# Designing a minibinder for a family I36 peptidase inhibitor

The target is a family I36 peptidase inhibitor from Streptomycetaceae, possibly a single domain of it.

Target sequence: MRHRIATAAAVTLAASLAAVGLQGTAAHAADTYYCSTPLNLGQGISVDECIHLGGNGYWQPYLQIHNGWITVLGLSNDKQWINSGGVYNAYKPIPYTQAPPGTTTTIWGASTNWRNTCYVQGQAFVDFPGQAYQLNSPSVEVC

Starting minibinder: MDLKEADHLSQMPKEEAIKELEELGLKYLREEYEENIEVNLLIFEADGYLYKFPIWKGRLFAKNGSKIKA

The predicted pose of the binder on its target:
Amino acid sequence: MRHRIATAAAVTLAASLAAVGLQGTAAHAADTYYCSTPLNLGQGISVDECIHLGGNGYWQPYLQIHNGWITVLGLSNDKQWINSGGVYNAYKPIPYTQAPPGTTTTIWGASTNWRNTCYVQGQAFVDFPGQAYQLNSPSVEVC
Amino acid sequence: MDLKEADHLSQMPKEEAIKELEELGLKYLREEYEENIEVNLLIFEADGYLYKFPIWKGRLFAKNGSKIKA
């Protein structure tokens, strides 16, 4: 019986603590981030899809764009959502986004506690000019 | 079937992808709109499972597919 199953390494004397049956000033369980292996698009550009498990019982997919190229990278018509057991939810369209050279740009999806099974996965369609890509975070257990 | 068996079909045009998935043993059922992600899915069936593959920009996205016990 683990009421606060989001237990990933949140045991330090850090700023906040969440514990079973304690409220208010309790520290959150350590936030946990799971990312796919980056997809290399060439020219120093890579992208990966991730999912963040919050200590508050919510999770949130996010997209990372590493732009190692010398010019800005524009993204349009992108989509991000949660897949749980083959059912999709927590959809959020990604607006036109510019990723500056030499940066990693993070695009957060919808924060949600929705699931169909005990496993949740961030998924995204990403369209760089002339080429569309599909990205998946690891599937992670949340119950 | 294991969903990874379809990975090589990613980005294949829709009609060609249906043919290839049927050759892998899936029975094509229908295309339906998935409101929750605003794209169409191709729905297949085999051995008591449903297989759902997104179609986006005219192409199959097999790596975003799902397998659900029917």

Nothing here is measured in a lab: every structure and outcome is a computed prediction.

## Step 1: E34D

Problem: Binder E34, on the first strand, rests against target Y88. What does shortening it to aspartate do?

Solution: E34D outperforms the start in silico and becomes the working design. D34 only grazes Y88, while binder N36 shifts to target N89, I37 reaches target Y91 and the A62 backbone hydrogen-bonds to target Q134. Some packing is lost, but the shorter acid may let its neighbors settle.

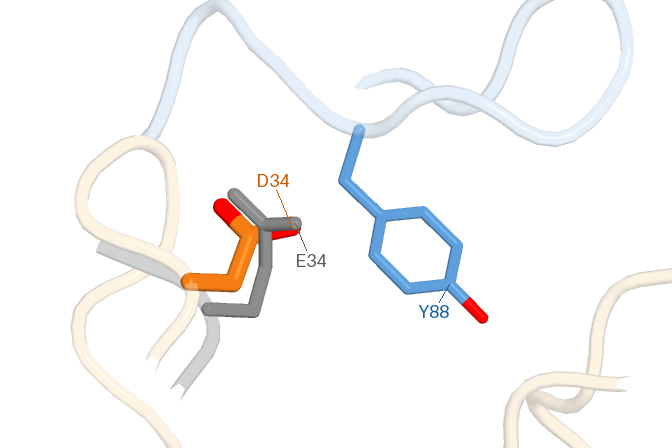
E34D beside target Y88, with the old side chain gray, the new one orange and the target blue. The close-ups each come from a single predicted structure, whose polar contacts are dashed; only those that persist from model to model count as bonds in the text.

## Step 2: F61M

Problem: Binder loop residue F61 lies against target F125, A132 and Q134. Can methionine replace the ring?

Solution: F61M comes out ahead in the prediction and is carried forward. M61 keeps all three partners, and the binder gains a backbone hydrogen bond from I37 to target K79 and packing between P54 and target Y88. A flexible hydrophobic chain probably fits better than a rigid ring.

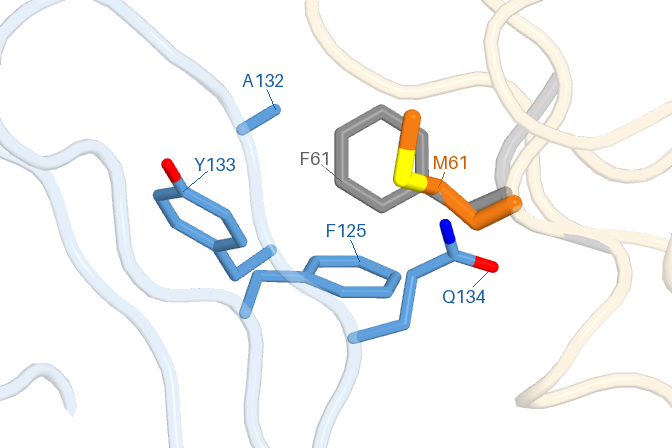
F61M with target F125, A132 and Q134.

## Step 3: V39S

Problem: Binder V39, on the second strand, touches target K79 and F125. How does a small polar serine compare?

Solution: It underperforms the working design in silico. S39 hydrogen-bonds to K79 but leaves F125, suggesting that nonpolar contact is worth more here.

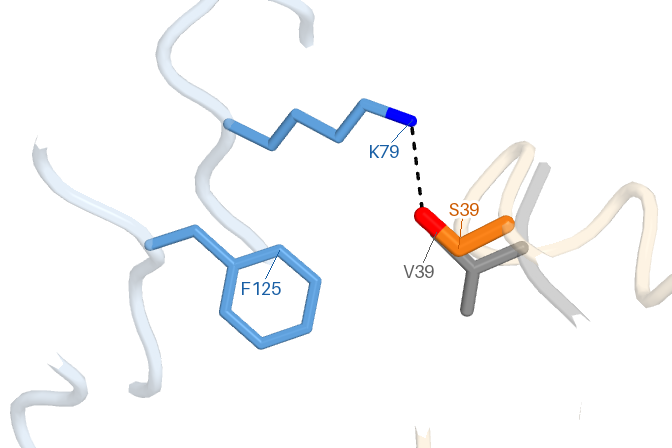
V39S with target K79 and F125.

## Step 4: D34Q

Problem: Binder D34 just brushes target Y88. What about a longer, neutral glutamine?

Solution: The prediction puts D34Q far behind. Q34 hydrogen-bonds to the Y88 backbone, but the I37 bond to target K79 and the P54 contact with Y88 disappear. Extra length, lost charge or both may be responsible.

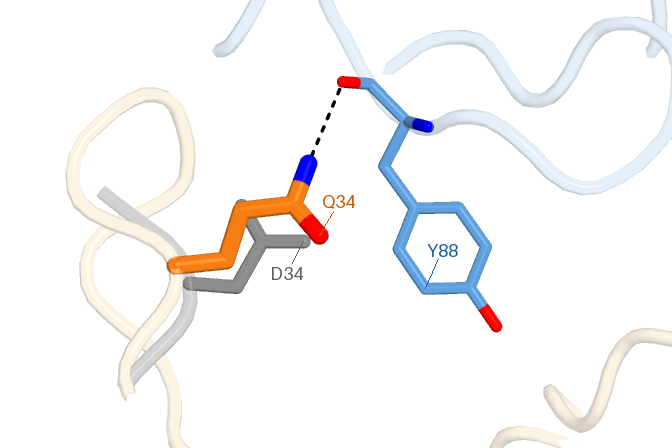
D34Q beside target Y88.

## Step 5: N64R

Problem: Binder loop residue N64 nestles against target W81, F125 and Q134 and hydrogen-bonds to Y88, L135 and N136. How does arginine fare?

Solution: N64R underperforms by a wide margin in silico. R64 keeps only F125 and Q134, with none of those hydrogen bonds. It is probably too long for a site that suits a compact amide.

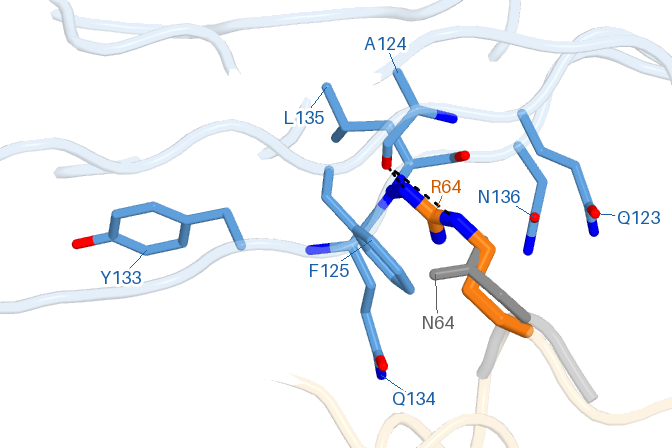
N64R among target F125, Q134, L135 and N136.

## Step 6: I37Y

Problem: Binder I37, in a loop, contacts target W81 and Y88, and its backbone bonds to K79. Does tyrosine suit these aromatic neighbors?

Solution: I37Y comes out far behind, and the prediction cannot place the binder reliably. The ring may be too bulky, though no trustworthy contacts confirm this.

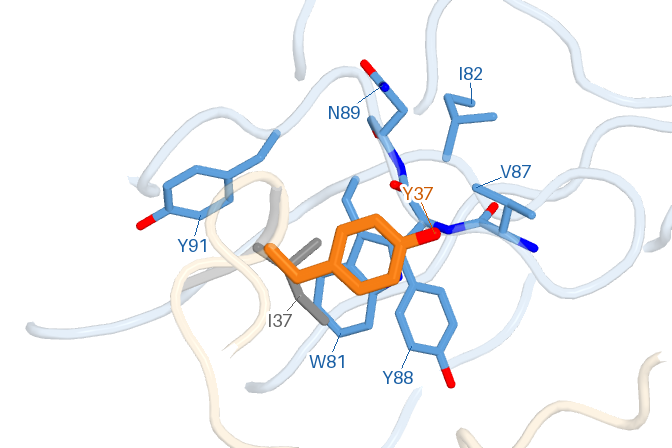
I37Y overlaid on the earlier pose, near target W81, Y88 and Y91.

## Step 7: I68D

Problem: Binder I68, on the fourth strand, makes only glancing contact with target G85. What happens with aspartate?

Solution: In silico, the variant underperforms badly. D68 finds no consistent partner, and binder N64 loses target W81. Aspartate is a poor strand former, so it may unsettle the binder itself.

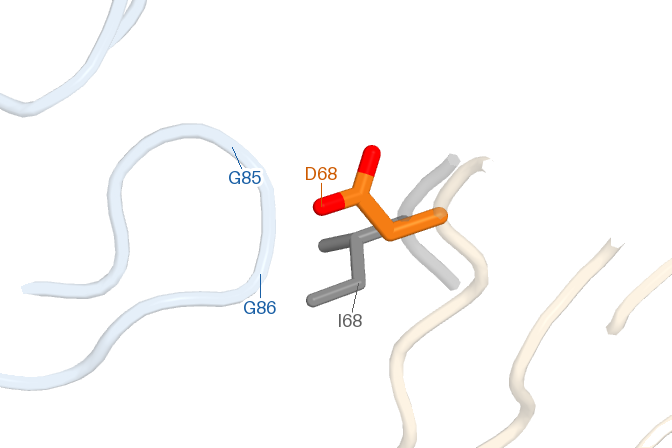
I68D near target G85 and G86.

## Step 8: G65A

Problem: Binder loop residue G65 skims target N83 and Y88. What does adding a methyl group do?

Solution: The prediction is about level, so glycine stays. A65 still skims Y88, and binder S66 swaps its hydrogen bond from target G86 to N83. The methyl seems tolerated but adds little.

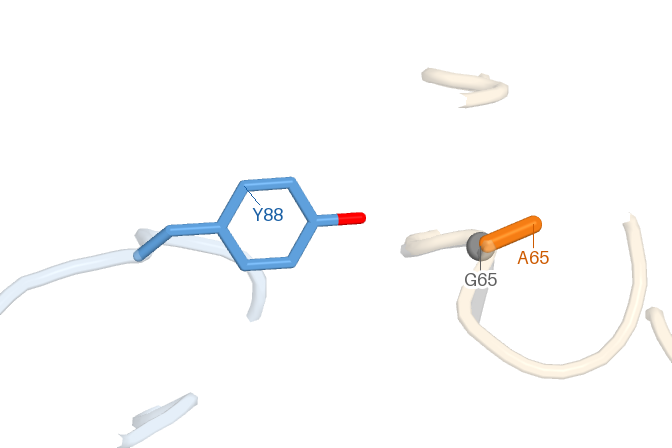
G65A beside target Y88.

## Step 9: N36Y

Problem: Binder loop residue N36 hydrogen-bonds to the backbone of target Y88 and touches N89. Can tyrosine take over?

Solution: N36Y falls far behind in the prediction. Y36 retains N89 but loses the hydrogen bond, which likely needs the short amide.

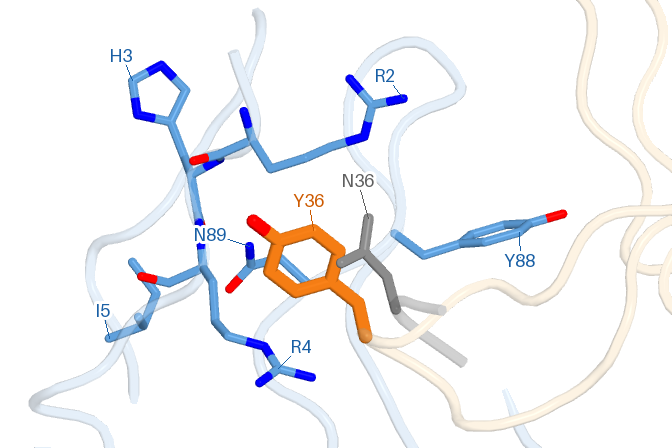
N36Y with target Y88, N89 and N-terminal residues R2 to I5.

## Step 10: I37Q

Problem: Binder I37 sits against target W81 and Y88. How does a flexible, polar glutamine do there?

Solution: It greatly underperforms in silico, leaving the binder's placement uncertain. Together with I37Y, this suggests a need for a compact hydrophobic side chain.

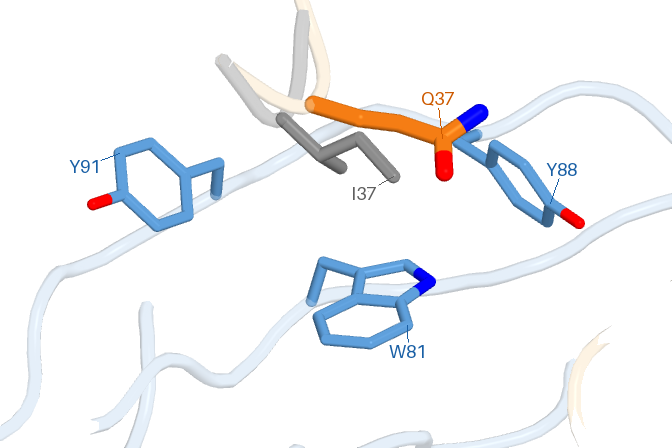
I37Q overlaid on the earlier pose, near target W81, Y88 and Y91.

## Step 11: E38I

Problem: Binder E38, on the second strand, leans on target Y91. What does hydrophobic isoleucine change?

Solution: E38I comes out far behind in the prediction. I38 keeps Y91 and adds a backbone hydrogen bond to target K79, but binder V39 loses K79. Removing the negative charge may be the cost.

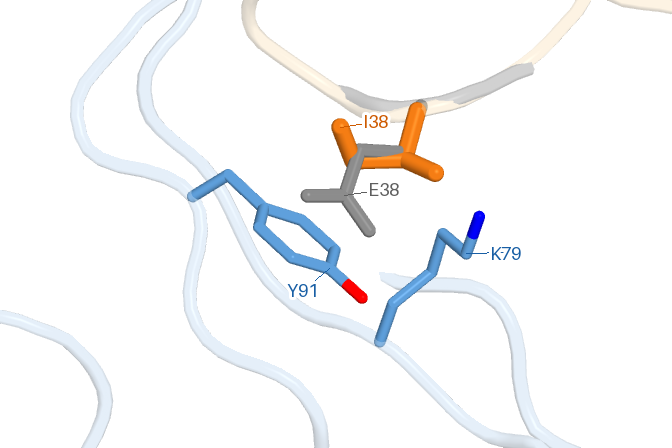
E38I with target K79 and Y91, the old binder overlaid on the new pose.

## Step 12: E38M

Problem: Methionine resembles binder E38 in length but is uncharged. How does it do against target Y91?

Solution: E38M also underperforms heavily in silico. M38 still touches Y91, and only binder S66's packing against target Y88 is lost. The contacts hardly explain so large a drop.

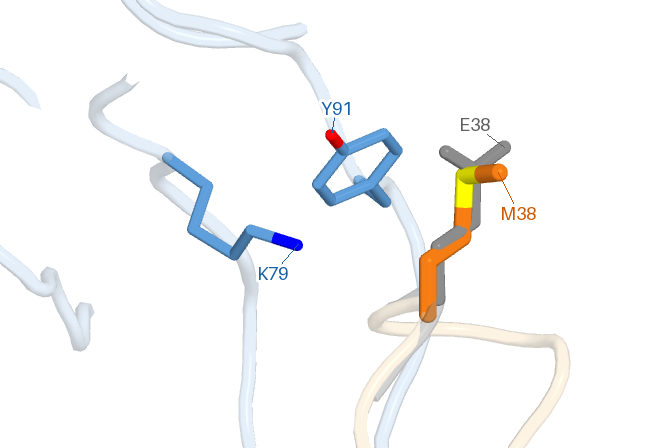
E38M with target K79 and Y91.

## Step 13: N64D

Problem: Binder N64 hydrogen-bonds to target N136 and the L135 backbone. Can aspartate, similar in shape, stand in?

Solution: The prediction places N64D behind. D64 keeps its backbone bond to target Y88 and touches Q123, F125 and Q134, but loses W81, L135 and N136. Its side chain cannot donate hydrogen bonds, so both size and amide chemistry seem to matter.

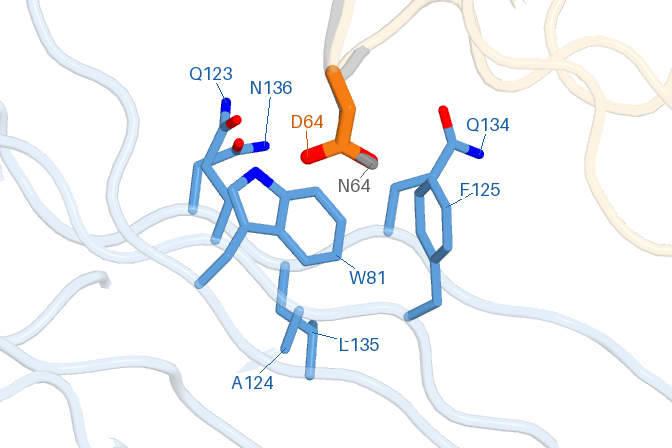
N64D among target W81, F125, L135 and N136, the old binder overlaid on the new pose.

## Step 14: S10N

Problem: Binder loop residue S10 hydrogen-bonds to target Q134. What follows from a larger asparagine?

Solution: S10N underperforms in silico. N10 keeps the bond, but the backbones of binder A62 and K63 lose theirs to Q134. The larger group may nudge this shared partner out of position.

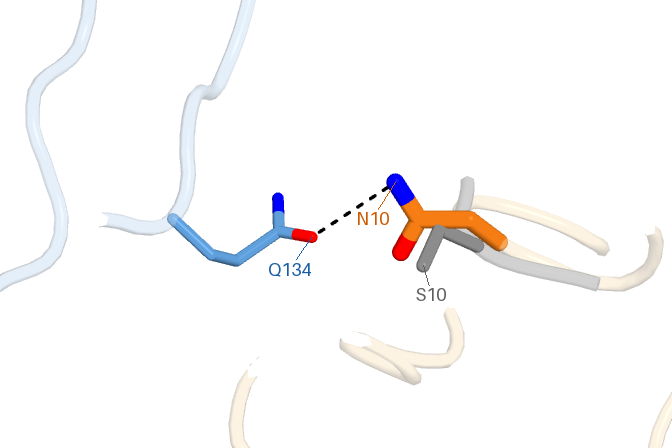
S10N beside target Q134.

## Step 15: D34F

Problem: Binder D34 lies just within reach of target Y88. What does an aromatic ring do here?

Solution: D34F lands far behind in the prediction, with no dependable binding arrangement. Across the residues tried, this position appears to prefer a short acid.

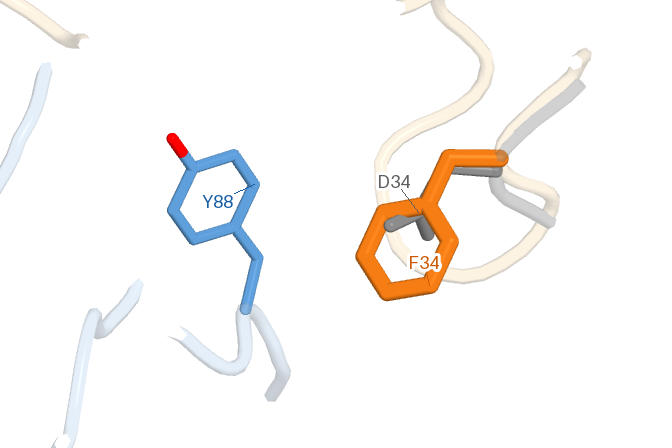
D34F near target Y88.

## Step 16: S66Q

Problem: Binder S66, on the fourth strand, touches target G86 and Y88 and hydrogen-bonds to the G86 backbone. How does glutamine compare?

Solution: It underperforms sharply in silico. Q66 preserves those contacts, but binder L41 and P54 lose Y88, and N64 loses target W81. The longer chain may prop the surfaces apart.

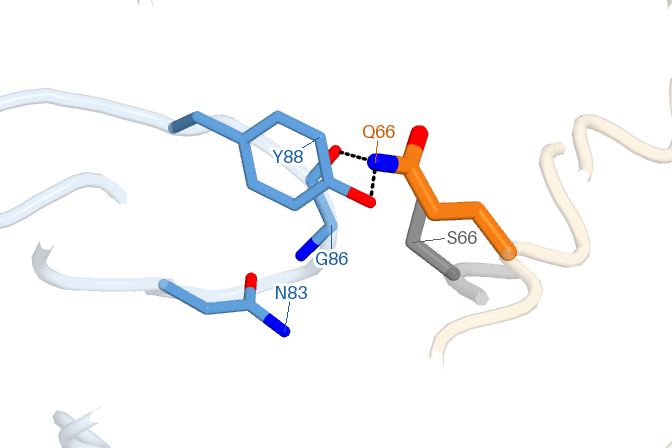
S66Q with target N83, G86 and Y88.

## Step 17: E38N

Problem: Binder E38 rests on target Y91. Can a shorter, polar asparagine fill its role?

Solution: E38N comes out far behind in the prediction, despite keeping Y91 and adding a backbone bond to target K79. All three replacements remove the charge, which may matter, although E38 shows no salt bridge to the target.

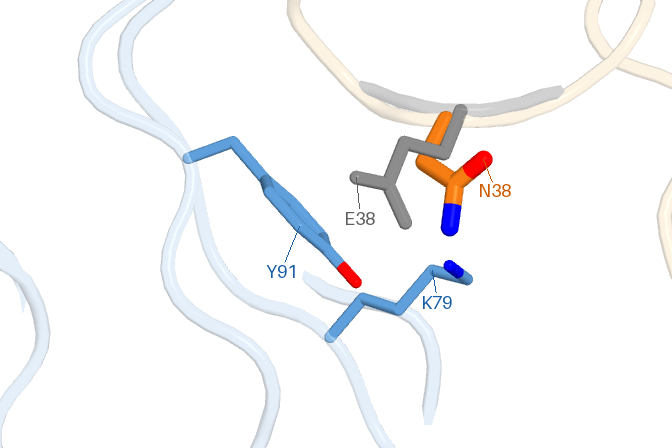
E38N with target K79 and Y91.

## Step 18: A62K

Problem: Binder loop residue A62 hydrogen-bonds to target Q134 through its backbone. What happens with lysine?

Solution: A62K underperforms severely in silico, and the complex cannot be modelled with confidence. A long, charged chain might disturb the loop, but that remains a guess.

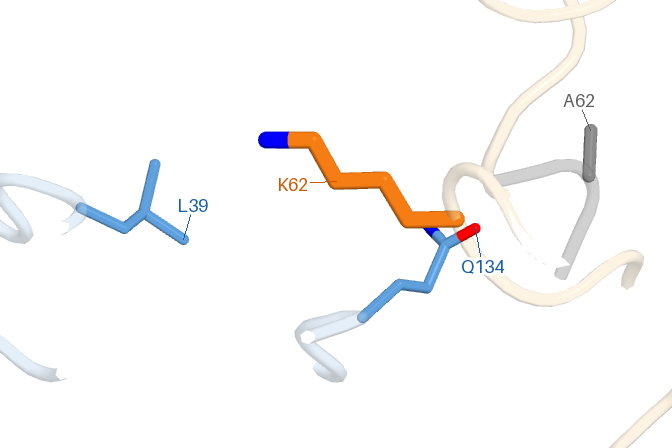
A62K overlaid on the earlier pose, with target L39 and Q134.

## Step 19: L41F

Problem: Binder L41, on the second strand, presses against target Y88. How does phenylalanine fare?

Solution: L41F comes out far ahead in the prediction and joins the working design. F41 keeps Y88, while binder I37 regains target Y91, K52 hydrogen-bonds to the target G86 backbone and S66 switches to target N83. The broader ring plausibly fills the space beside Y88 better.

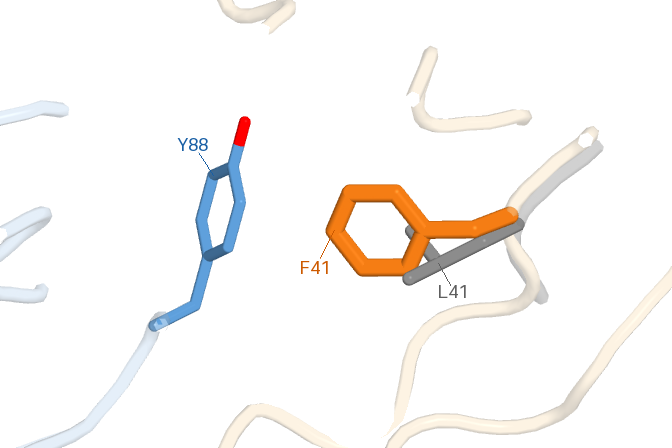
L41F beside target Y88.

## The resulting design

The best design carries E34D/L41F/F61M. It far outperforms the start in silico, and its interface is predicted with confidence.

Final sequence: MDLKEADHLSQMPKEEAIKELEELGLKYLREEYDENIEVNFLIFEADGYLYKFPIWKGRLMAKNGSKIKA

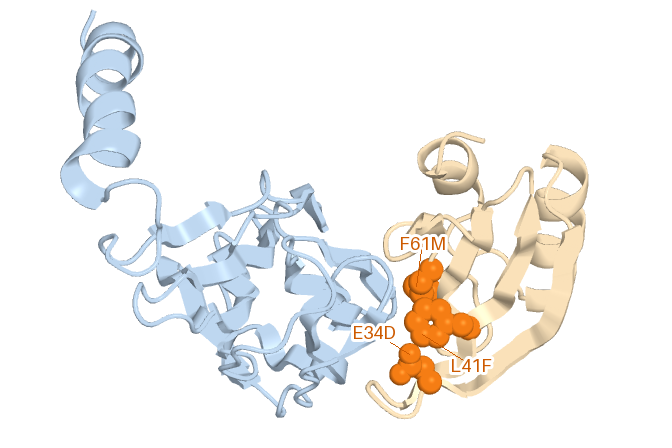
The whole complex, with the target pale blue, the binder pale orange and the substituted side chains as orange spheres.

## What this target wants

The predictions favor well-fitted hydrophobic side chains against the target's aromatic residues. On the binder, that means F41 at target Y88, compact I37 at W81, Y88 and Y91, and V39 and flexible M61 at F125. Binder W56 also covers F125 and K57 forms a salt bridge with target D127, though neither is varied here.

Small polar residues supply key hydrogen bonds: binder N64 to target L135 and N136, N36 to the Y88 backbone, S10 to Q134 and S66 to N83 and Y88. The predictions also favor a short acid at binder position 34, glutamate at 38, alanine at 62 and isoleucine at 68, while 65 accepts glycine or alanine.

They argue against enlarging those small residues, neutralizing either acid, or putting polar side chains at binder positions 37, 39 and 68. An added hydrogen bond is no guarantee of progress: several substitutions gain one and still come out behind in the prediction.